# Interface edits in a minibinder against a Polaromonas HPF/RaiA protein

The target was an HPF/RaiA family ribosome-associated protein from Polaromonas.

Target sequence: MQVIFESRDTEGRQFQALAEQRVRFVLRRLSWLVPQANIRLSDVNGPRGGIDKRCQVEFTTQGSGRIISTATAANWRAALEGALARAARRIVRSVQRSQVRERMQPRQALFATDL

Starting binder sequence: MPPPPLSPEDLAFQIAFYIDILAELMRRRRRGSNSRRERELERAIAEDARELVRRFVDYARRA

Predicted structure:
């Protein structure tokens, strides 16, 4: 899975390594379905504290579909995890698109290699 | 830069994430509209979820 990271906020940029690692871990069983994730962080309230950290995650699926999930929280990790949790059902729904492509084009390498 | 170890909170999050996915996959299976890929995914995630629960319980026993 390729992970692309962007942050408008300087503090958010320090979260990059943890964010990328977290996304790869959470989605490790779904990486074949979600080859790419784009993480975007922003601080919607500026220097004022509170529930002001926004995380958007865009998942590119094998069926050329896109899943965009956004959450806001008091800290970057919670915002990221909120966005991931909201994406869970949508990721499963995208399996139908992968199914259609798989039936039209027999899957050769993955099943043969894993045996 | 080494990855941080999984905390009990990380395990709980991952378990909840997997339960949401399993619930949707089960609903599709019960409607008779699931595919072989969906059944394989359901089995793989269920297996991972059981292991994560086992790890969470083991953590609690050490306390």
């Amino acid at each position: 899975m390729q992970v692309i990271f962007e942050s408008r906020d300087t503090e958010g940029r320090q979260f990059q390594a943890l964010a990328e690692q977290r996304v790869r871990f959470v989605l490790r069983r779904l990486s074949w379905l979600v080859p790419q994730a784009n993480i975007r962080l922003s601080d919607v309230n500026g220097p004022r504290g509170g529930i002001d950290k926004r995380c958007q995650v865009e998942f590119t699926t094998q069926g050329s579909g896109r899943i965009i999930s956004t959450a806001t929280a008091a800290n970057w990790r919670a915002a990221l995890e909120g966005a991931l949790a909201r994406a869970a059902r949508r990721i499963v729904r995208s399996v139908q698109r992968s199914q259609v492509r798989e039936r039209m084009q027999p899957r050769q390498a993955l099943f043969a290699t894993d045996l | 830069m080494p990855p941080p170890p999984l905390s009990p909170e990380d395990l709980a999050f991952q378990i909840a994430f997997y339960i949401d996915i399993l619930a949707e996959l089960m609903r599709r299976r019960r409607r008779g509209s699931n595919s072989r890929r969906e059944r394989e995914l359901e089995r793989a995630i269920a297996e991972d979820a059981r292991e994560l629960v086992r790890r969470f319980v083991d953590y609690a026993r050490r306390a």

All structures and outcomes described here came from computational prediction, and none was measured.

## F to L at position 17 and S to N at position 35

In the binder's first helix, F17 lay against a hydrophobic patch of target V26, L27, L30, L84 and A88, while loop residue S35 had no stable contact. Together, the edits were predicted to be harmless but brought no gain, so the starting design was retained.

The binder shifted, placing L17 against target A85, A88 and R89 and N35 against target Q99. The new contacts may have offset those lost, although the two edits could not be separated.

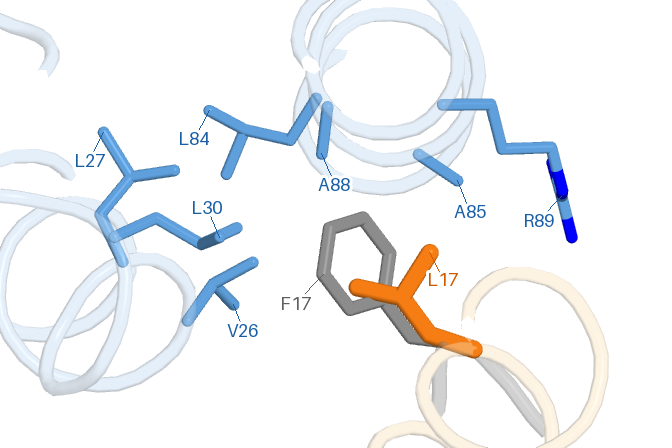
F to L at position 17, with the old side chain in gray, the new one in orange and target V26, L27, L30, L84, A85, A88 and R89 in blue. The close-ups each come from a single predicted structure, whose polar contacts are dashed; some don't hold up in repeat predictions, and the text doesn't count them.

## E to I at position 38 and L to V at position 41

In the second helix, binder E38 touched target V95, and binder L41 touched target L30. The design was inferior by the score and was dropped.

I38 found no stable partner, V41 only grazed target L30, and the binder moved. Valine may have been too short for this contact, and both new residues are beta-branched, which tends to disfavor a helix.

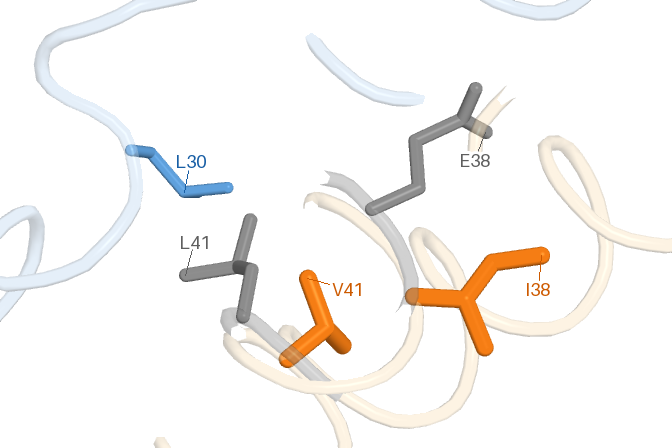
L to V at position 41 and E to I at position 38, with target L30 and the old binder overlaid on the new pose.

## F to Y at position 13

Binder F13, in the first helix, rested against target V26 and E81. Adding a hydroxyl to its ring was predicted to impair binding, and phenylalanine was kept.

Y13 contacted target R77 and E81 but not V26. In the altered pose, binder Q14 lost its hydrogen bond to the backbone of target V26. The hydroxyl probably favored the charged neighbors, drawing the ring off the hydrophobic patch.

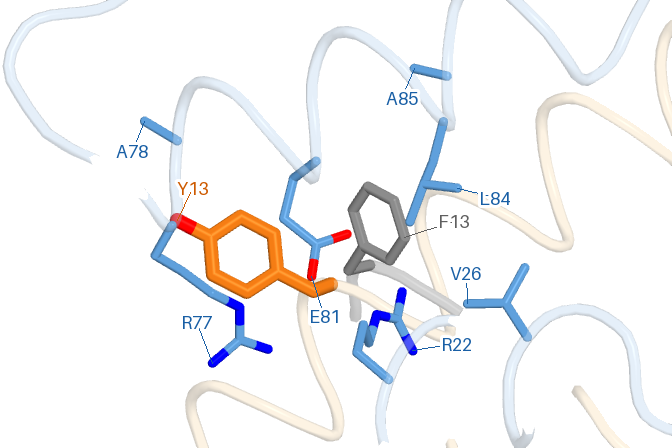
F to Y at position 13, among target residues including V26, R77 and E81.

## D to E at position 10 and A to V at position 44

Binder D10, in the first helix, touched target R22 and formed a salt bridge with R77, close to the target's like-charged E81. Binder A44, in the second helix, grazed target R29. The design was level by the score and was not adopted.

E10 still touched target R22 but lost both the salt bridge and the unfavorable approach to E81, while V44 leaned on target R29. These gains and losses may have cancelled.

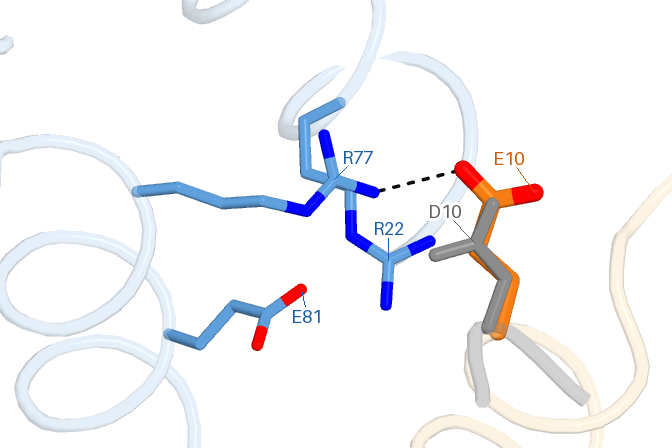
D to E at position 10, with target R22, R77 and E81.

## F to W at position 13

This edit enlarged the binder ring that lay against target V26 and E81. It was predicted to be harmful and was discarded.

W13 kept both partners and also reached target L84 and A85, so the contacts did not explain the result. The bulkier indole may have fitted less comfortably despite touching more residues.

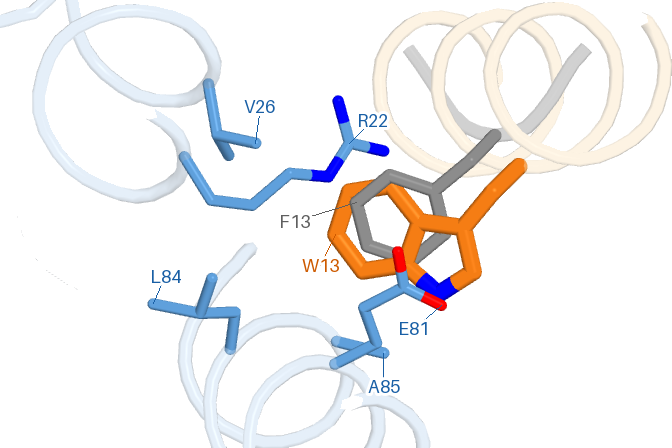
F to W at position 13, with target R22, V26, E81, L84 and A85.

## E to Y at position 24

Binder E24, in the first helix, lay against target V92 and formed a salt bridge with target R93. Tyrosine was inferior by the score, so glutamate stayed.

Y24 instead met target Q96 and Q99, and in the displaced binder F17 lost target L84 and I21 lost target A88. The charge pair had plausibly helped to hold the helix in register.

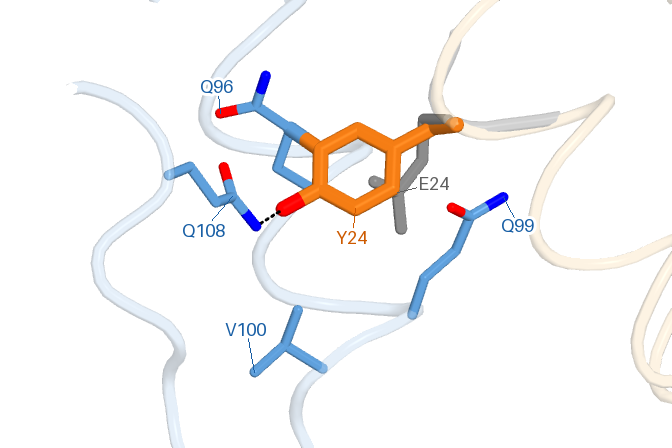
E to Y at position 24, near target Q96 and Q99, with the old binder overlaid on the new pose.

## D to F at position 20 and S to Y at position 35

Binder D20, in the first helix, only brushed target A85 and A88, and loop residue S35 had no regular partner. The two aromatic replacements were predicted to impair binding, and neither was kept.

F20 made only marginal contact with target A85, A88 and R89, while Y35 reached target Q99. Removing an acid near target R89 for so little packing may have been costly, but neither edit was tested alone.

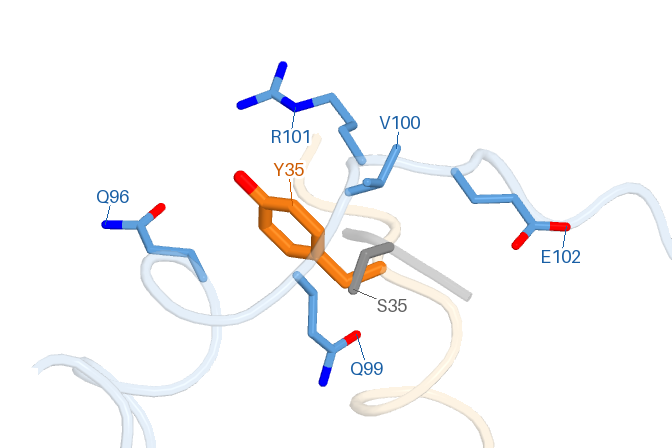
S to Y at position 35, with target Q96, Q99, V100, R101 and E102.

## Y to F at position 18

From the first helix, binder Y18 lightly touched target V26, R28 and R29. Removing its hydroxyl was predicted to be harmful, and the edit was set aside.

F18 settled against target V26, but the pose changed, separating binder F17 from target L30 and breaking the hydrogen bond from binder Q14 to the target backbone. This rearrangement may have outweighed the local gain.

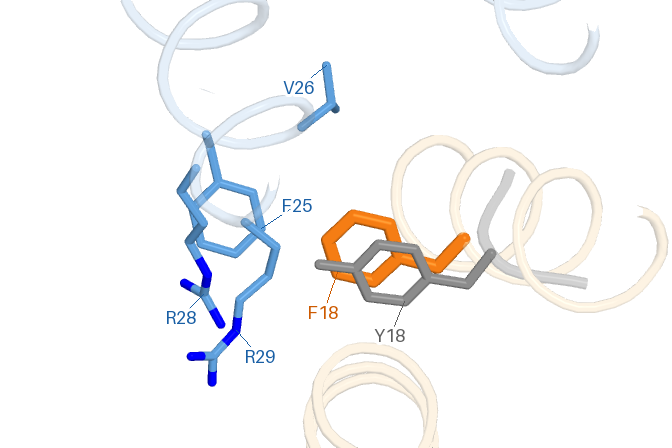
Y to F at position 18, with target F25, V26, R28 and R29.

## E to G at position 24

This edit removed the binder side chain that touched target V92 and paired with target R93. The design was inferior by the score and was not pursued.

G24 scarcely reached target V92 and could form no salt bridge. Since the pose held, the likely costs were local: the missing charge pair, reduced packing and glycine's weak tendency to form helices.

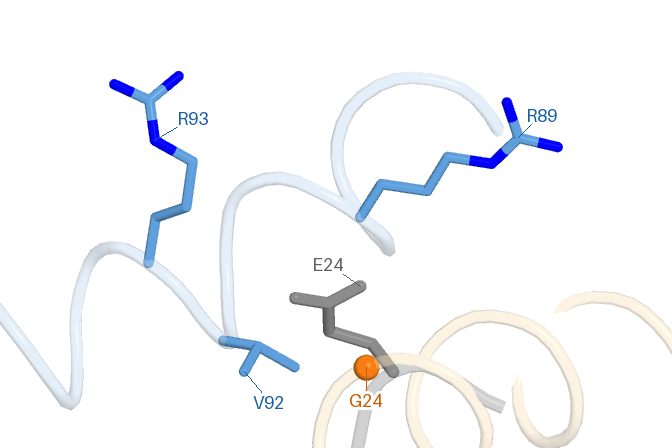
E to G at position 24, with target R89, V92 and R93.

## Y to N at position 18 and R to K at position 37

Binder Y18 skimmed target V26, R28 and R29, while R37, in the binder's second helix, lay against target W32. The pair was predicted to be harmless, leaving the starting sequence as the best design so far.

K37 preserved the contact with target W32, and N18 had no stable partner. Binder Q14 again lost its hydrogen bond, suggesting that neither this loss nor the missing hydroxyl fully explained the earlier result with F18.

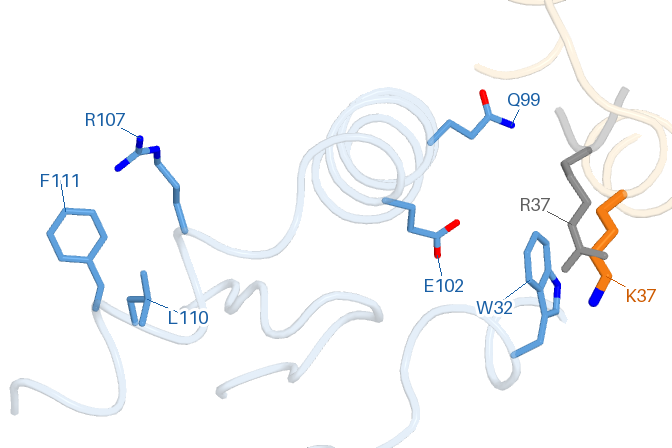
R to K at position 37, with target residues including W32, Q99 and E102.

## A to Q at position 44

The methyl group of binder A44 hardly reached target R29. Glutamine was predicted to improve binding, and this became the best design so far.

Q44 packed against target R29, with no contact changes elsewhere. A longer polar side chain probably suited this site because it could lie along the arginine while its amide remained compatible with water and nearby charge.

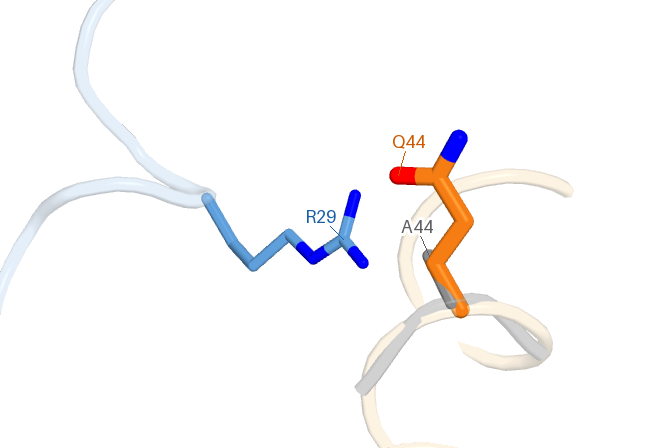
A to Q at position 44, beside target R29.

## P to F at position 3

P3, in the binder's N-terminal loop, had no lasting contact with the target. With phenylalanine added to the Q44 design, the result was superior by the score, and the edit was carried forward.

F3 lay against target F25 and R28, and binder P4 also met F25, although binder Y18 lost a hydrogen bond to target R28. An aromatic ring can pack against both another ring and an arginine, which likely extended the interface.

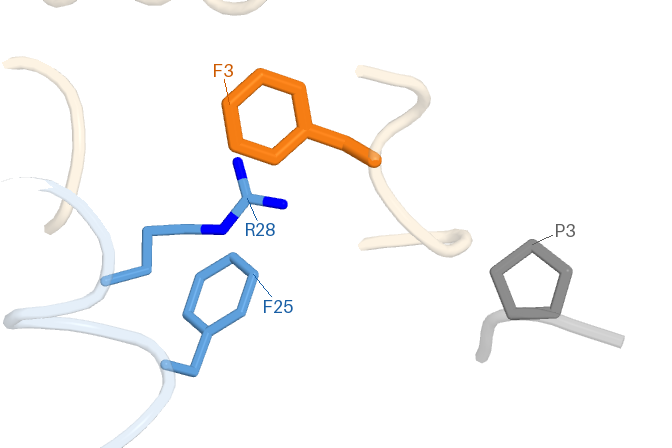
P to F at position 3, with target F25 and R28 and the old binder overlaid on the new pose.

## R to K at position 28

In the best design so far, the binder's own R28, late in the first helix, touched target V95 and Q96 and hydrogen-bonded to the latter. Lysine was predicted to be harmless, but offered no advantage and was not kept.

K28 hydrogen-bonded to the backbone of target V95, and a salt bridge appeared between binder D20 and target R89. One set of polar contacts apparently substituted for another.

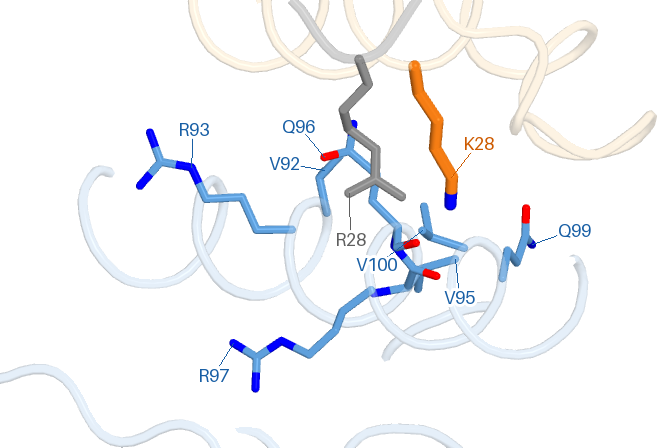
R to K at position 28, with target residues including V95 and Q96.

## F to M at position 13

At this stage, binder F13 contacted target V26, E81 and A85. Methionine was predicted to impair binding severely and was rejected.

M13 retained only target E81. As the binder moved, its D10, Q14 and F17 lost interactions with target R22, V26 and L27, respectively. Together with the tyrosine and tryptophan results, this suggested a site suited to a rigid, nonpolar ring of phenylalanine's size.

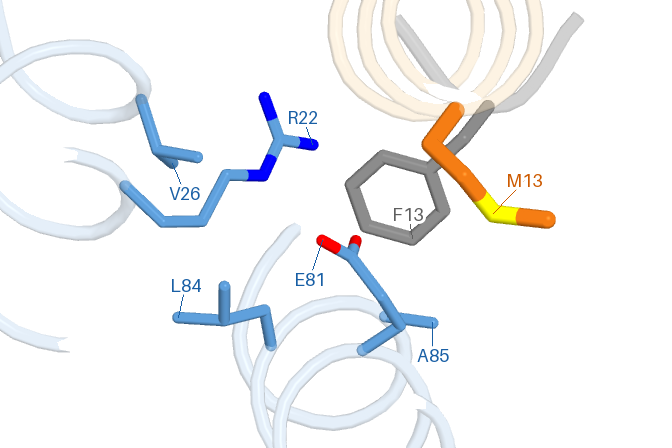
F to M at position 13, with target R22, V26, E81, L84 and A85.

## F to Y at position 3 and M to R at position 26

Binder F3 rested on target F25 and R28, whereas M26, in the binder's first helix, had no consistent partner. The combination was predicted to be helpful, and both edits entered the best design so far.

Y3 kept the same partners, and binder R26 also made no stable target contact, leaving the gain unexplained by contacts. Greater polarity may have suited these positions, but neither edit could be credited individually.

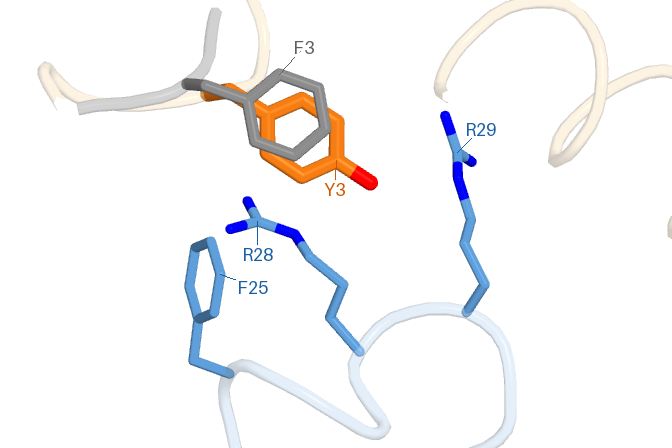
F to Y at position 3, with target F25, R28 and R29.

## E to A at position 24 and R to K at position 37

Binder E24 lay against target V92 and R93, forming a salt bridge with the latter, and binder R37 touched target W32. The design was inferior by the score, and both edits were dropped.

K37 stayed on target W32, but A24 moved to target V95 and Q96 as the first helix rearranged its hydrophobic contacts. Because alanine favors helices, the missing salt bridge was the likeliest cause shared with the glycine and tyrosine designs.

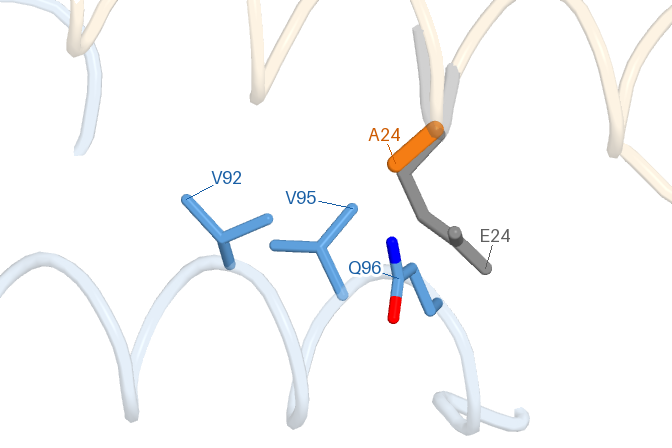
E to A at position 24, with target V92, V95 and Q96 and the old binder overlaid on the new pose.

## R to K at position 37

Here binder R37, which leaned on target W32, was replaced on its own. The design was comparable by the score, and arginine was retained.

K37 made the same contact, probably because either long, positively charged side chain could lie across an indole ring. This pointed to A24 as the source of the preceding loss.

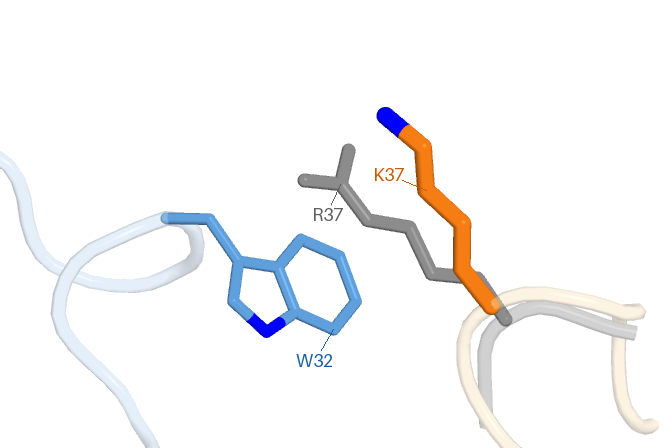
R to K at position 37, beside target W32.

## D to M at position 20

In the best design so far, binder D20 formed a salt bridge with target R89. Methionine was predicted to be very harmful and was not adopted.

M20 touched target A85, but the salt bridge was gone and the binder shifted. As the earlier design with F20 had also suggested, a hydrophobic side chain seemed a poor substitute for an acid beside this arginine-rich target helix.

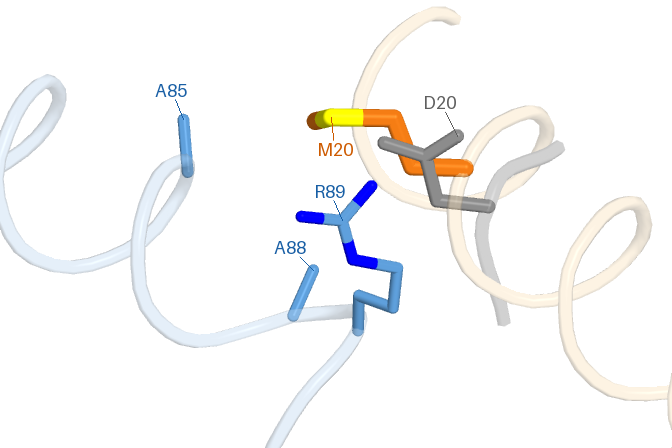
D to M at position 20, with target A85, A88 and R89.

## The final design and the target's preferences

The best design overall carried P to Y at position 3, M to R at position 26 and A to Q at position 44. It was far superior to the start by the score, and its interface was predicted with confidence.

Final binder sequence: MPYPPLSPEDLAFQIAFYIDILAELRRRRRRGSNSRRERELERQIAEDARELVRRFVDYARRA

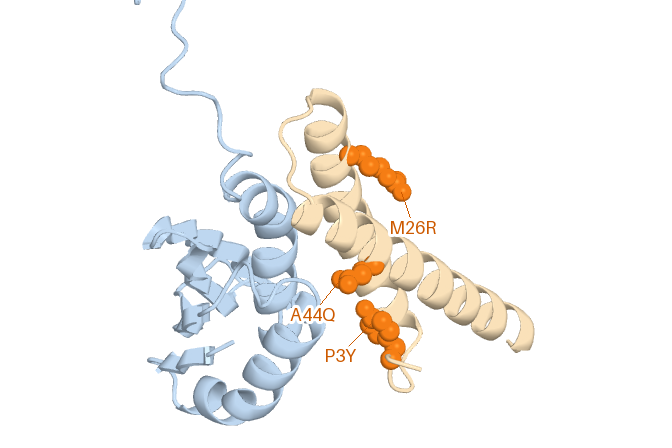
The final complex, with the target in pale blue, the binder in pale orange and side chains differing from the start as orange spheres.

The predictions favored a hydrophobic helical face, formed by binder F13, F17, I21 and L25, over target V26, L27, L30, L84, A85, A88 and V92. Position 13 preferred phenylalanine to every alternative tried, whereas position 17 tolerated leucine in a paired edit. Around this core, binder acids met target arginines: D10 with R22 and R77, D20 with R89, E24 with R93, and D48 with R29.

At the edges, the predictions favored an aromatic residue at binder position 3 against target F25 and R28, and glutamine at position 44 against target R29. Either arginine or lysine served at binder positions 28 and 37. They disfavored phenylalanine at position 18, the beta-branched pair at positions 38 and 41 and, most consistently, replacing F13 or exchanging the acids at positions 20 and 24 for uncharged residues.